# Reading a nanobody interface on acyl carrier protein

The target is a bacterial acyl carrier protein: MDAQTLHDKLTGVFRAVFGSDTLTVTDATTAADVEGWDSLAQINLVVGAEEAFAVRFAVAEIRALKDVGGFKALIATKIQAAGR

The starting binder is a nanobody (VHH): QVQLVESGGGLVQAGGSLRLSCAASGITIRFMVMAWYRQDPGKQRALVARIYLNGKAEYDDSVKGRFTISRDNAKNTVHLQMNSLKPEDTAVYYCNAYSLRDQTNYWGQGTQVTVSS

Folding the sequences together gives this model.
Amino acid sequence: MDAQTLHDKLTGVFRAVFGSDTLTVTDATTAADVEGWDSLAQINLVVGAEEAFAVRFAVAEIRALKDVGGFKALIATKIQAAGR
Amino acid sequence: QVQLVESGGGLVQAGGSLRLSCAASGITIRFMVMAWYRQDPGKQRALVARIYLNGKAEYDDSVKGRFTISRDNAKNTVHLQMNSLKPEDTAVYYCNAYSLRDQTNYWGQGTQVTVSS
Repeated sequence: MDAQTLHDKLTGVFRAVFGSDTLTVTDATTAADVEGWDSLAQINLVVGAEEAFAVRFAVAEIRALKDVGGFKALIATKIQAAGR
Repeated sequence: QVQLVESGGGLVQAGGSLRLSCAASGITIRFMVMAWYRQDPGKQRALVARIYLNGKAEYDDSVKGRFTISRDNAKNTVHLQMNSLKPEDTAVYYCNAYSLRDQTNYWGQGTQVTVSS
């Protein structure tokens, strides 16, 4: 999966989780940048990404994330490890 | 196979109410953005209401305050409560599910709503 396709698909996950069809994210986006990114939204975002990309994340991997760029890199790593 | 089945349409007098239901099978709606659309003859389907994963709902301006979209992830159903119905609300109503996995839309068969004056 190329980087733009991954980014667009992850943007779709953000939009579905936060209830906004216009929300955009960049690699530098953090929880502080997105209204409503509380602990429940975090859980929904992780589970939503697992569903959308057919991958699983460890708790430690999620806790290590600082921004959307890091999340994209983690997703890409999981997809590659699954032989896709 | 994915299936969305609408029910609850029919004929009702102006000022009346209807409750549309959409039962999903072959998918779980938990990971779907669910919506109701309407279609008039010869026109594209138009969004009536949308409900996101977090439960936030959006409405077309013409139905705000009269219609309420809701989802029940446990029963795998979506509803549209239609109150204070007007003749202008007459249309075929479609259930829609947008899949995060497939990045595609699934559609029901539609249910006719007819509001008489």

The site spans helical target residues between K9 and F18 and between N44 and A52, along with the loop residues G19, S20, D21 and A54. The binder's CDR2 lies along the stretch from A16 to D21, while CDR1 and CDR3 reach A16, V47, E51 and K9. Numbering is sequential along each chain and follows no antibody scheme.

All structures and outcomes here come from computation, and no affinity has been measured. Each candidate is compared with the incumbent, the best design so far.

## 1. Position 101

Changing R to I at position 101, in CDR3, is expected to reduce affinity sharply. The binder's R101 forms a salt bridge with target E51 and hydrogen-bonds to its backbone, with a further backbone hydrogen bond to target K9. Isoleucine has neither the charge nor the side-chain donors, which may be why no reliable pose emerges.

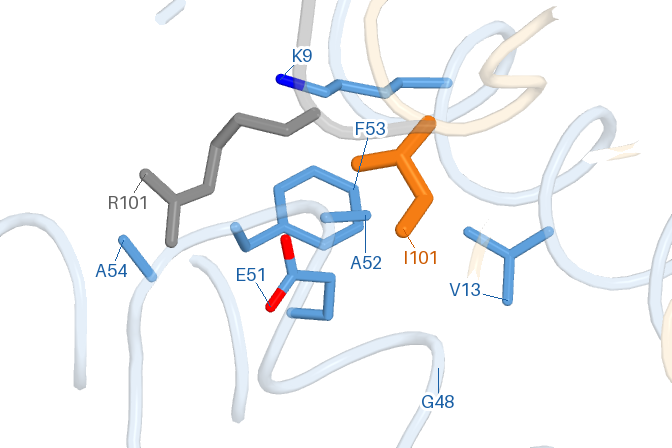
R to I at position 101, laid onto the incumbent's pose near target K9 and E51, with the old side chain gray, the new one orange and target residues blue. In every panel, a dashed line is a polar contact in that particular model; the text goes by what most predictions agree on, which may be fewer bonds.

## 2. Positions 31 and 54

This candidate combines F to H at position 31 in CDR1 with N to L at position 54 in CDR2, and is expected to reduce affinity. Histidine keeps the phenylalanine's contacts with target V47 and E51. Leucine still touches target V17 and reaches L40, A41 and N44, but cannot make the asparagine's hydrogen bonds to the backbone of V17 and F18. The bond from binder R101 to target K9 also goes. Extra packing may be a poor trade for hydrogen bonds, though either change could be responsible.

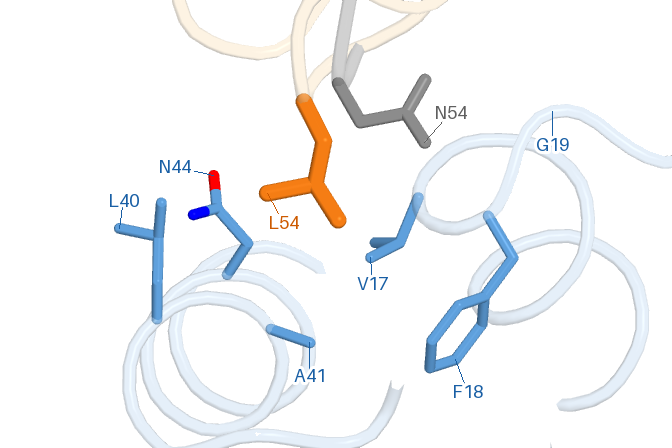
N to L at position 54, with target V17, F18, L40, A41 and N44.

## 3. Positions 53 and 101

A large drop in affinity is expected from L to F at position 53 in CDR2, together with R to S at position 101. The binder's L53 rests against target A16 and V17, where a ring may fit poorly, and serine cannot replace the salt bridge to target E51. The model finds no convincing placement.

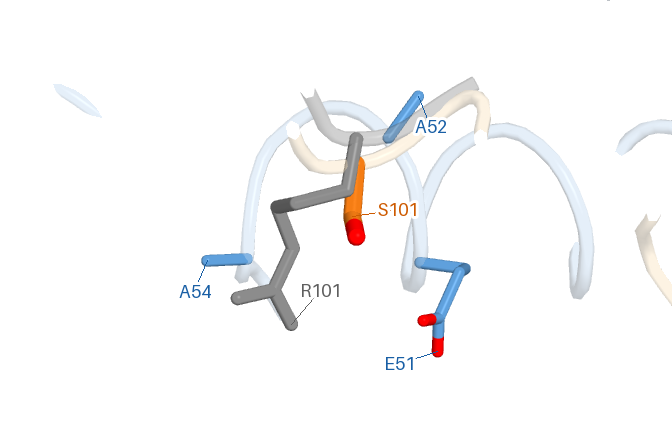
R to S at position 101, with target E51, A52 and A54.

## 4. Positions 53 and 56

Two CDR2 changes, L to I at position 53 and K to R at position 56, are expected to reduce affinity greatly. Isoleucine keeps the backbone hydrogen bond and packing with target A16 but loses V17. Arginine, like lysine, lies against target G19 and hydrogen-bonds to its backbone. Branching closer to the main chain may spoil the fit at 53, but the contacts hardly account for so large a loss.

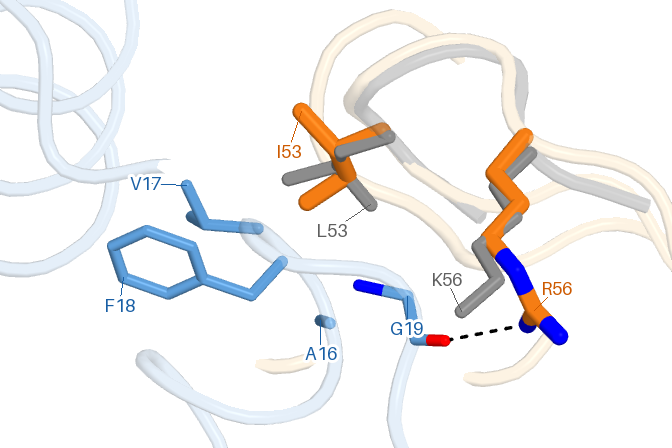
L to I at position 53 and K to R at position 56, with target A16 through G19.

## 5. Position 33

With V to F at position 33, in CDR1, affinity is expected to fall steeply. The valine sits against target A16, and the phenylalanine variant has no dependable pose. I suspect there is too little room for a ring so close to the helix.

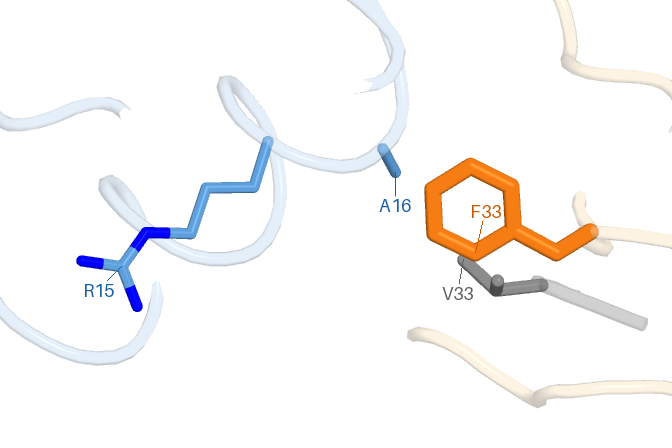
V to F at position 33, with target R15 and A16.

## 6. Positions 30 and 33

Pairing R to V at position 30 with V to M at position 33, both in CDR1, is expected to reduce affinity severely. The binder's R30 only grazes target N44 and V47, while methionine adds length where valine meets target A16. The docking becomes uncertain. Crowding at 33 would fit again, although the arginine may matter too.

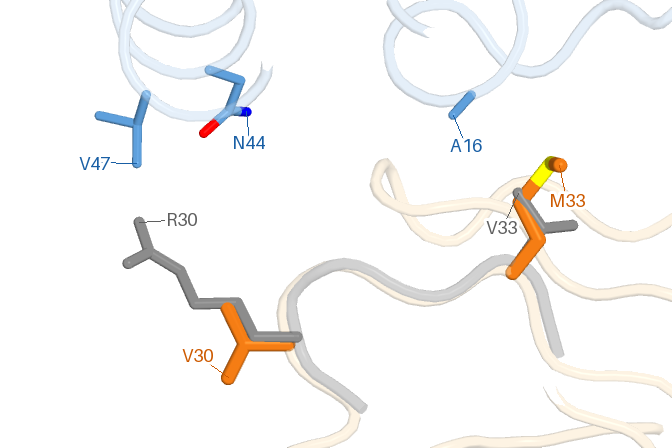
R to V at position 30 and V to M at position 33, with target A16, N44 and V47.

## 7. Position 56

On its own, K to N at position 56 is expected to reduce affinity by a wide margin. Lysine packs along target G19 and donates a hydrogen bond to its backbone. Asparagine can donate too, but is shorter and uncharged, and no firm pose results. Reach or charge may therefore count here.

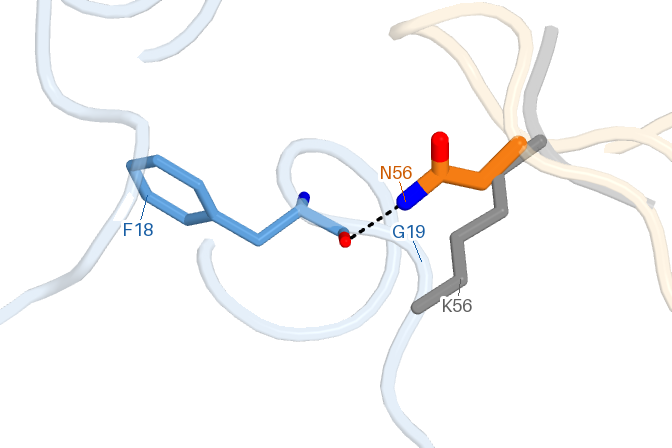
K to N at position 56, with target F18 and G19.

## 8. Positions 31 and 56

Next come F to Q at position 31 and K to F at position 56, expected to reduce affinity substantially. Glutamine puts a polar group against target V47, and phenylalanine has no side-chain donor for the backbone of target G19. Either could explain why the complex is no longer placed with confidence.

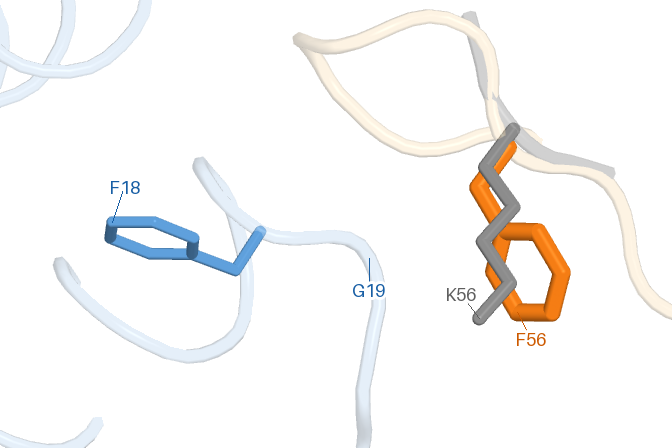
K to F at position 56, laid onto the incumbent's pose beside target F18 and G19.

## 9. Position 101

The change from R to Y at position 101 is expected to reduce affinity markedly. Tyrosine is large and can donate a hydrogen bond, but cannot form a salt bridge with target E51. The pose is unresolved, suggesting that size and a donor are not enough.

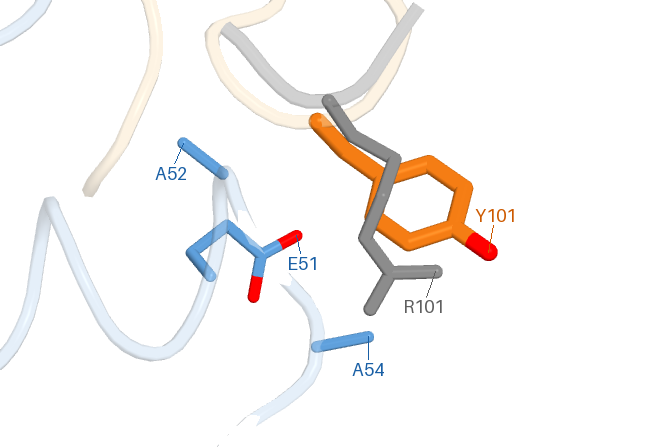
R to Y at position 101, with target E51, A52 and A54.

## 10. Position 101

For R to M at position 101, the expectation is a steep loss of affinity. Methionine mimics arginine's flexible stem without its charged tip, and gives no trustworthy pose. Taken together, the changes here point to the guanidinium group facing target E51 as the part that matters.

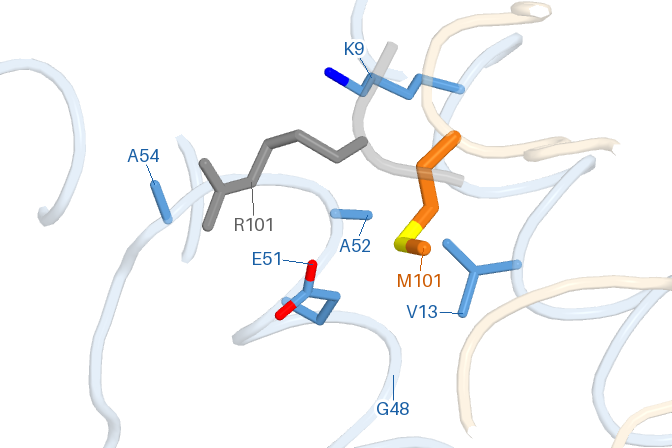
R to M at position 101, laid onto the incumbent's pose near target K9, G48 and E51.

## 11. Positions 54 and 103

Combining N to V at position 54 with Q to D at position 103, in CDR3, is expected to reduce affinity heavily. Valine touches target V17 and N44 but, like leucine, gives up the bonds to the V17 and F18 backbone. Aspartate should suit target K9 by charge, yet scarcely reaches it, whereas the longer glutamine packs against it. A new hydrogen bond from binder R30 to target N44 evidently does not compensate.

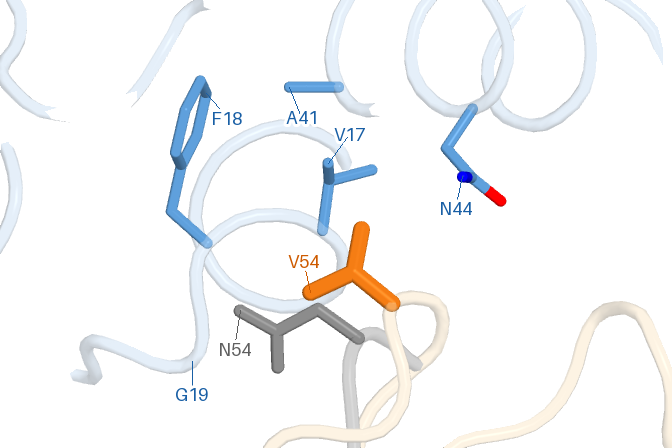
N to V at position 54, with target V17, F18 and N44.

## 12. Position 52

Changing Y to W at position 52, in CDR2, is expected to enhance affinity. Tyrosine covers target A16 and G19; tryptophan keeps both and extends over R15, S20 and D21. A broad, flat ring plausibly suits this surface, where small side chains leave the backbone accessible. This candidate becomes the incumbent, carrying W52 forward.

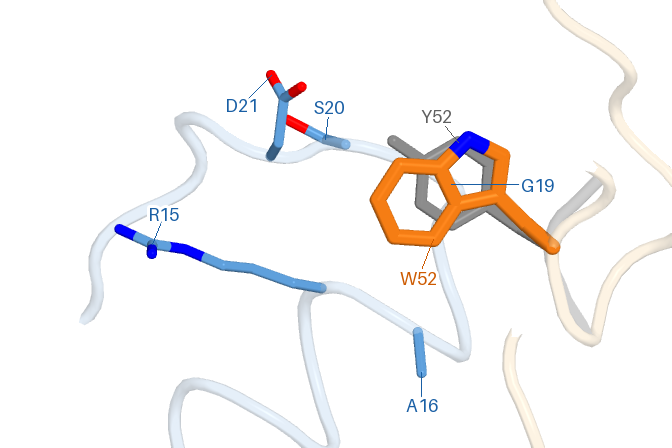
Y to W at position 52, with target R15, A16, G19, S20 and D21.

## 13. Position 52

From the new incumbent, W to T at position 52 is expected to reduce affinity drastically. Threonine abandons the tryptophan's patch and touches only target V17. Binder N54 and K56 lose their hydrogen bonds to the target backbone, with N54 bonding to target N44 instead. Binder E58 now meets target G19, and binder L100 meets target G48. This rearrangement suggests that the ring also holds CDR2 in register.

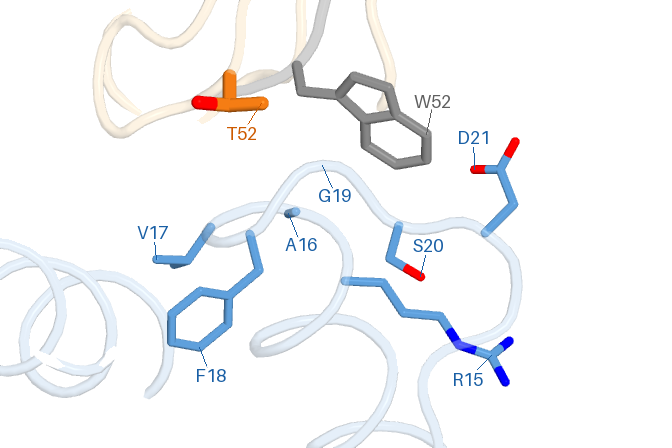
W to T at position 52, with target R15 through D21.

## 14. Positions 53 and 101

Affinity is expected to fall a long way with L to W at position 53 and R to Y at position 101. Tryptophan adds bulk where leucine meets target A16 and V17. Tyrosine replaces an arginine that pairs with target E51 and, in this incumbent, also touches target A54. No credible pose emerges, but since the tyrosine alone did that earlier, we learn little about 53.

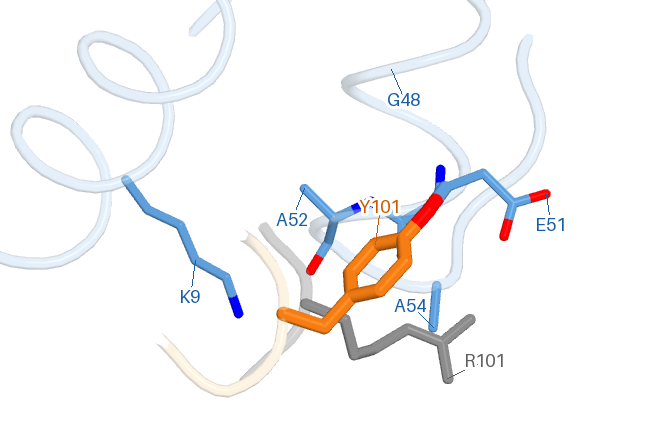
R to Y at position 101, with target K9, E51, A52 and A54.

## 15. Positions 32 and 103

Together, M to A at position 32 in CDR1 and Q to E at position 103 are expected to enhance affinity. Neither residue at 32 makes lasting contact with the target. Glutamate keeps glutamine's packing against target K9 and adds a salt bridge, apparently having the reach that aspartate lacks. Binder L100 loses contact with target A52. The bridge is an attractive explanation, but an indirect effect from 32 cannot be excluded. Both changes pass into the incumbent.

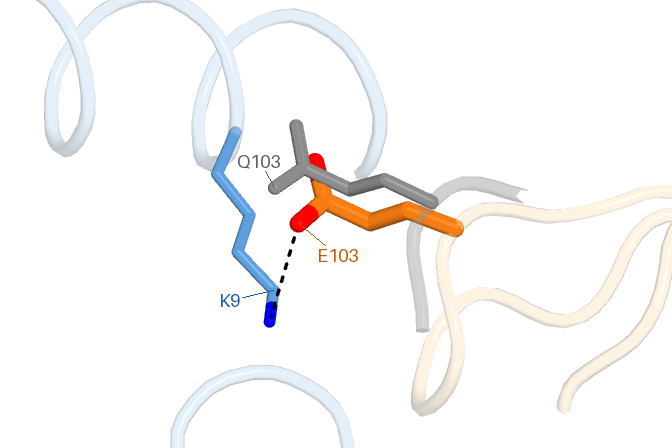
Q to E at position 103, with target K9.

## 16. Positions 31 and 105

This candidate carries F to L at position 31 and N to D at position 105 in CDR3, and is expected to enhance affinity. Leucine keeps a nonpolar surface against target V47 and E51, but drops the contact with G48 that phenylalanine makes in the incumbent. Position 105 has no persistent target contact before or after. Binder L100 regains target A52 and leaves A16. These shifts do not clearly explain the gain or assign it to either change. Both are kept.

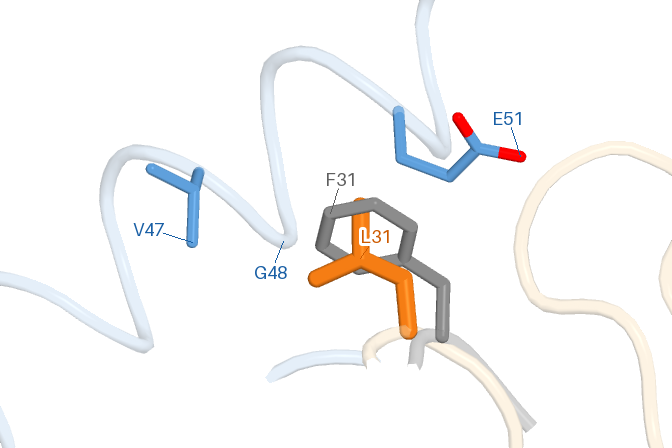
F to L at position 31, with target V47, G48 and E51.

## What this target wants from a binder

The best design is that last candidate, with L31, A32, W52, E103 and D105, and it is expected to enhance affinity greatly over the start: QVQLVESGGGLVQAGGSLRLSCAASGITIRLAVMAWYRQDPGKQRALVARIWLNGKAEYDDSVKGRFTISRDNAKNTVHLQMNSLKPEDTAVYYCNAYSLRDETDYWGQGTQVTVSS

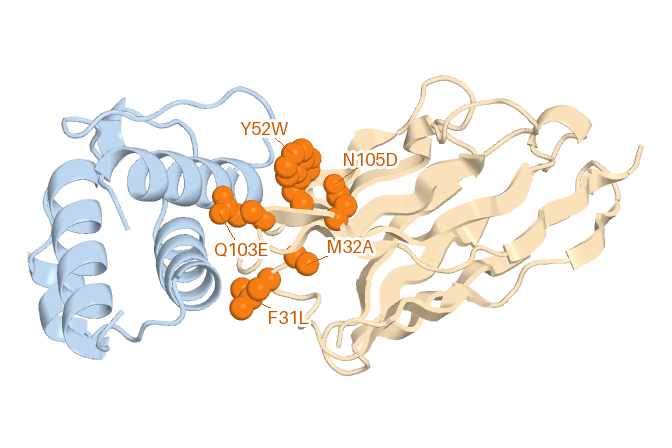
The whole final complex, with the target pale blue, the binder pale orange and side chains that differ from the start as orange spheres.

Its interface is confidently modelled, and CDR2 carries much of it. There the predictions favor a broad aromatic at binder position 52, over the end of the target's helix and the following loop. They also favor keeping L53 against target A16 and V17, and N54 and K56 as donors to the target backbone from V17 to G19. Only the changes at 52, and asparagine at 56, are tested alone in this loop.

Around that core, the predictions favor complementary charges with enough reach: binder R101 for target E51 above all, and probably E103 for target K9. Binder R50 pairs with target D21, though it is never varied. Compact nonpolar residues appear to suit CDR1, with V33 against target A16 and, less certainly, L31 against target V47.

The predictions argue against a neutral residue at binder position 101, a small one at 52, added bulk at 33, and trading the hydrogen bonds at 54 and 56 for hydrophobic contact.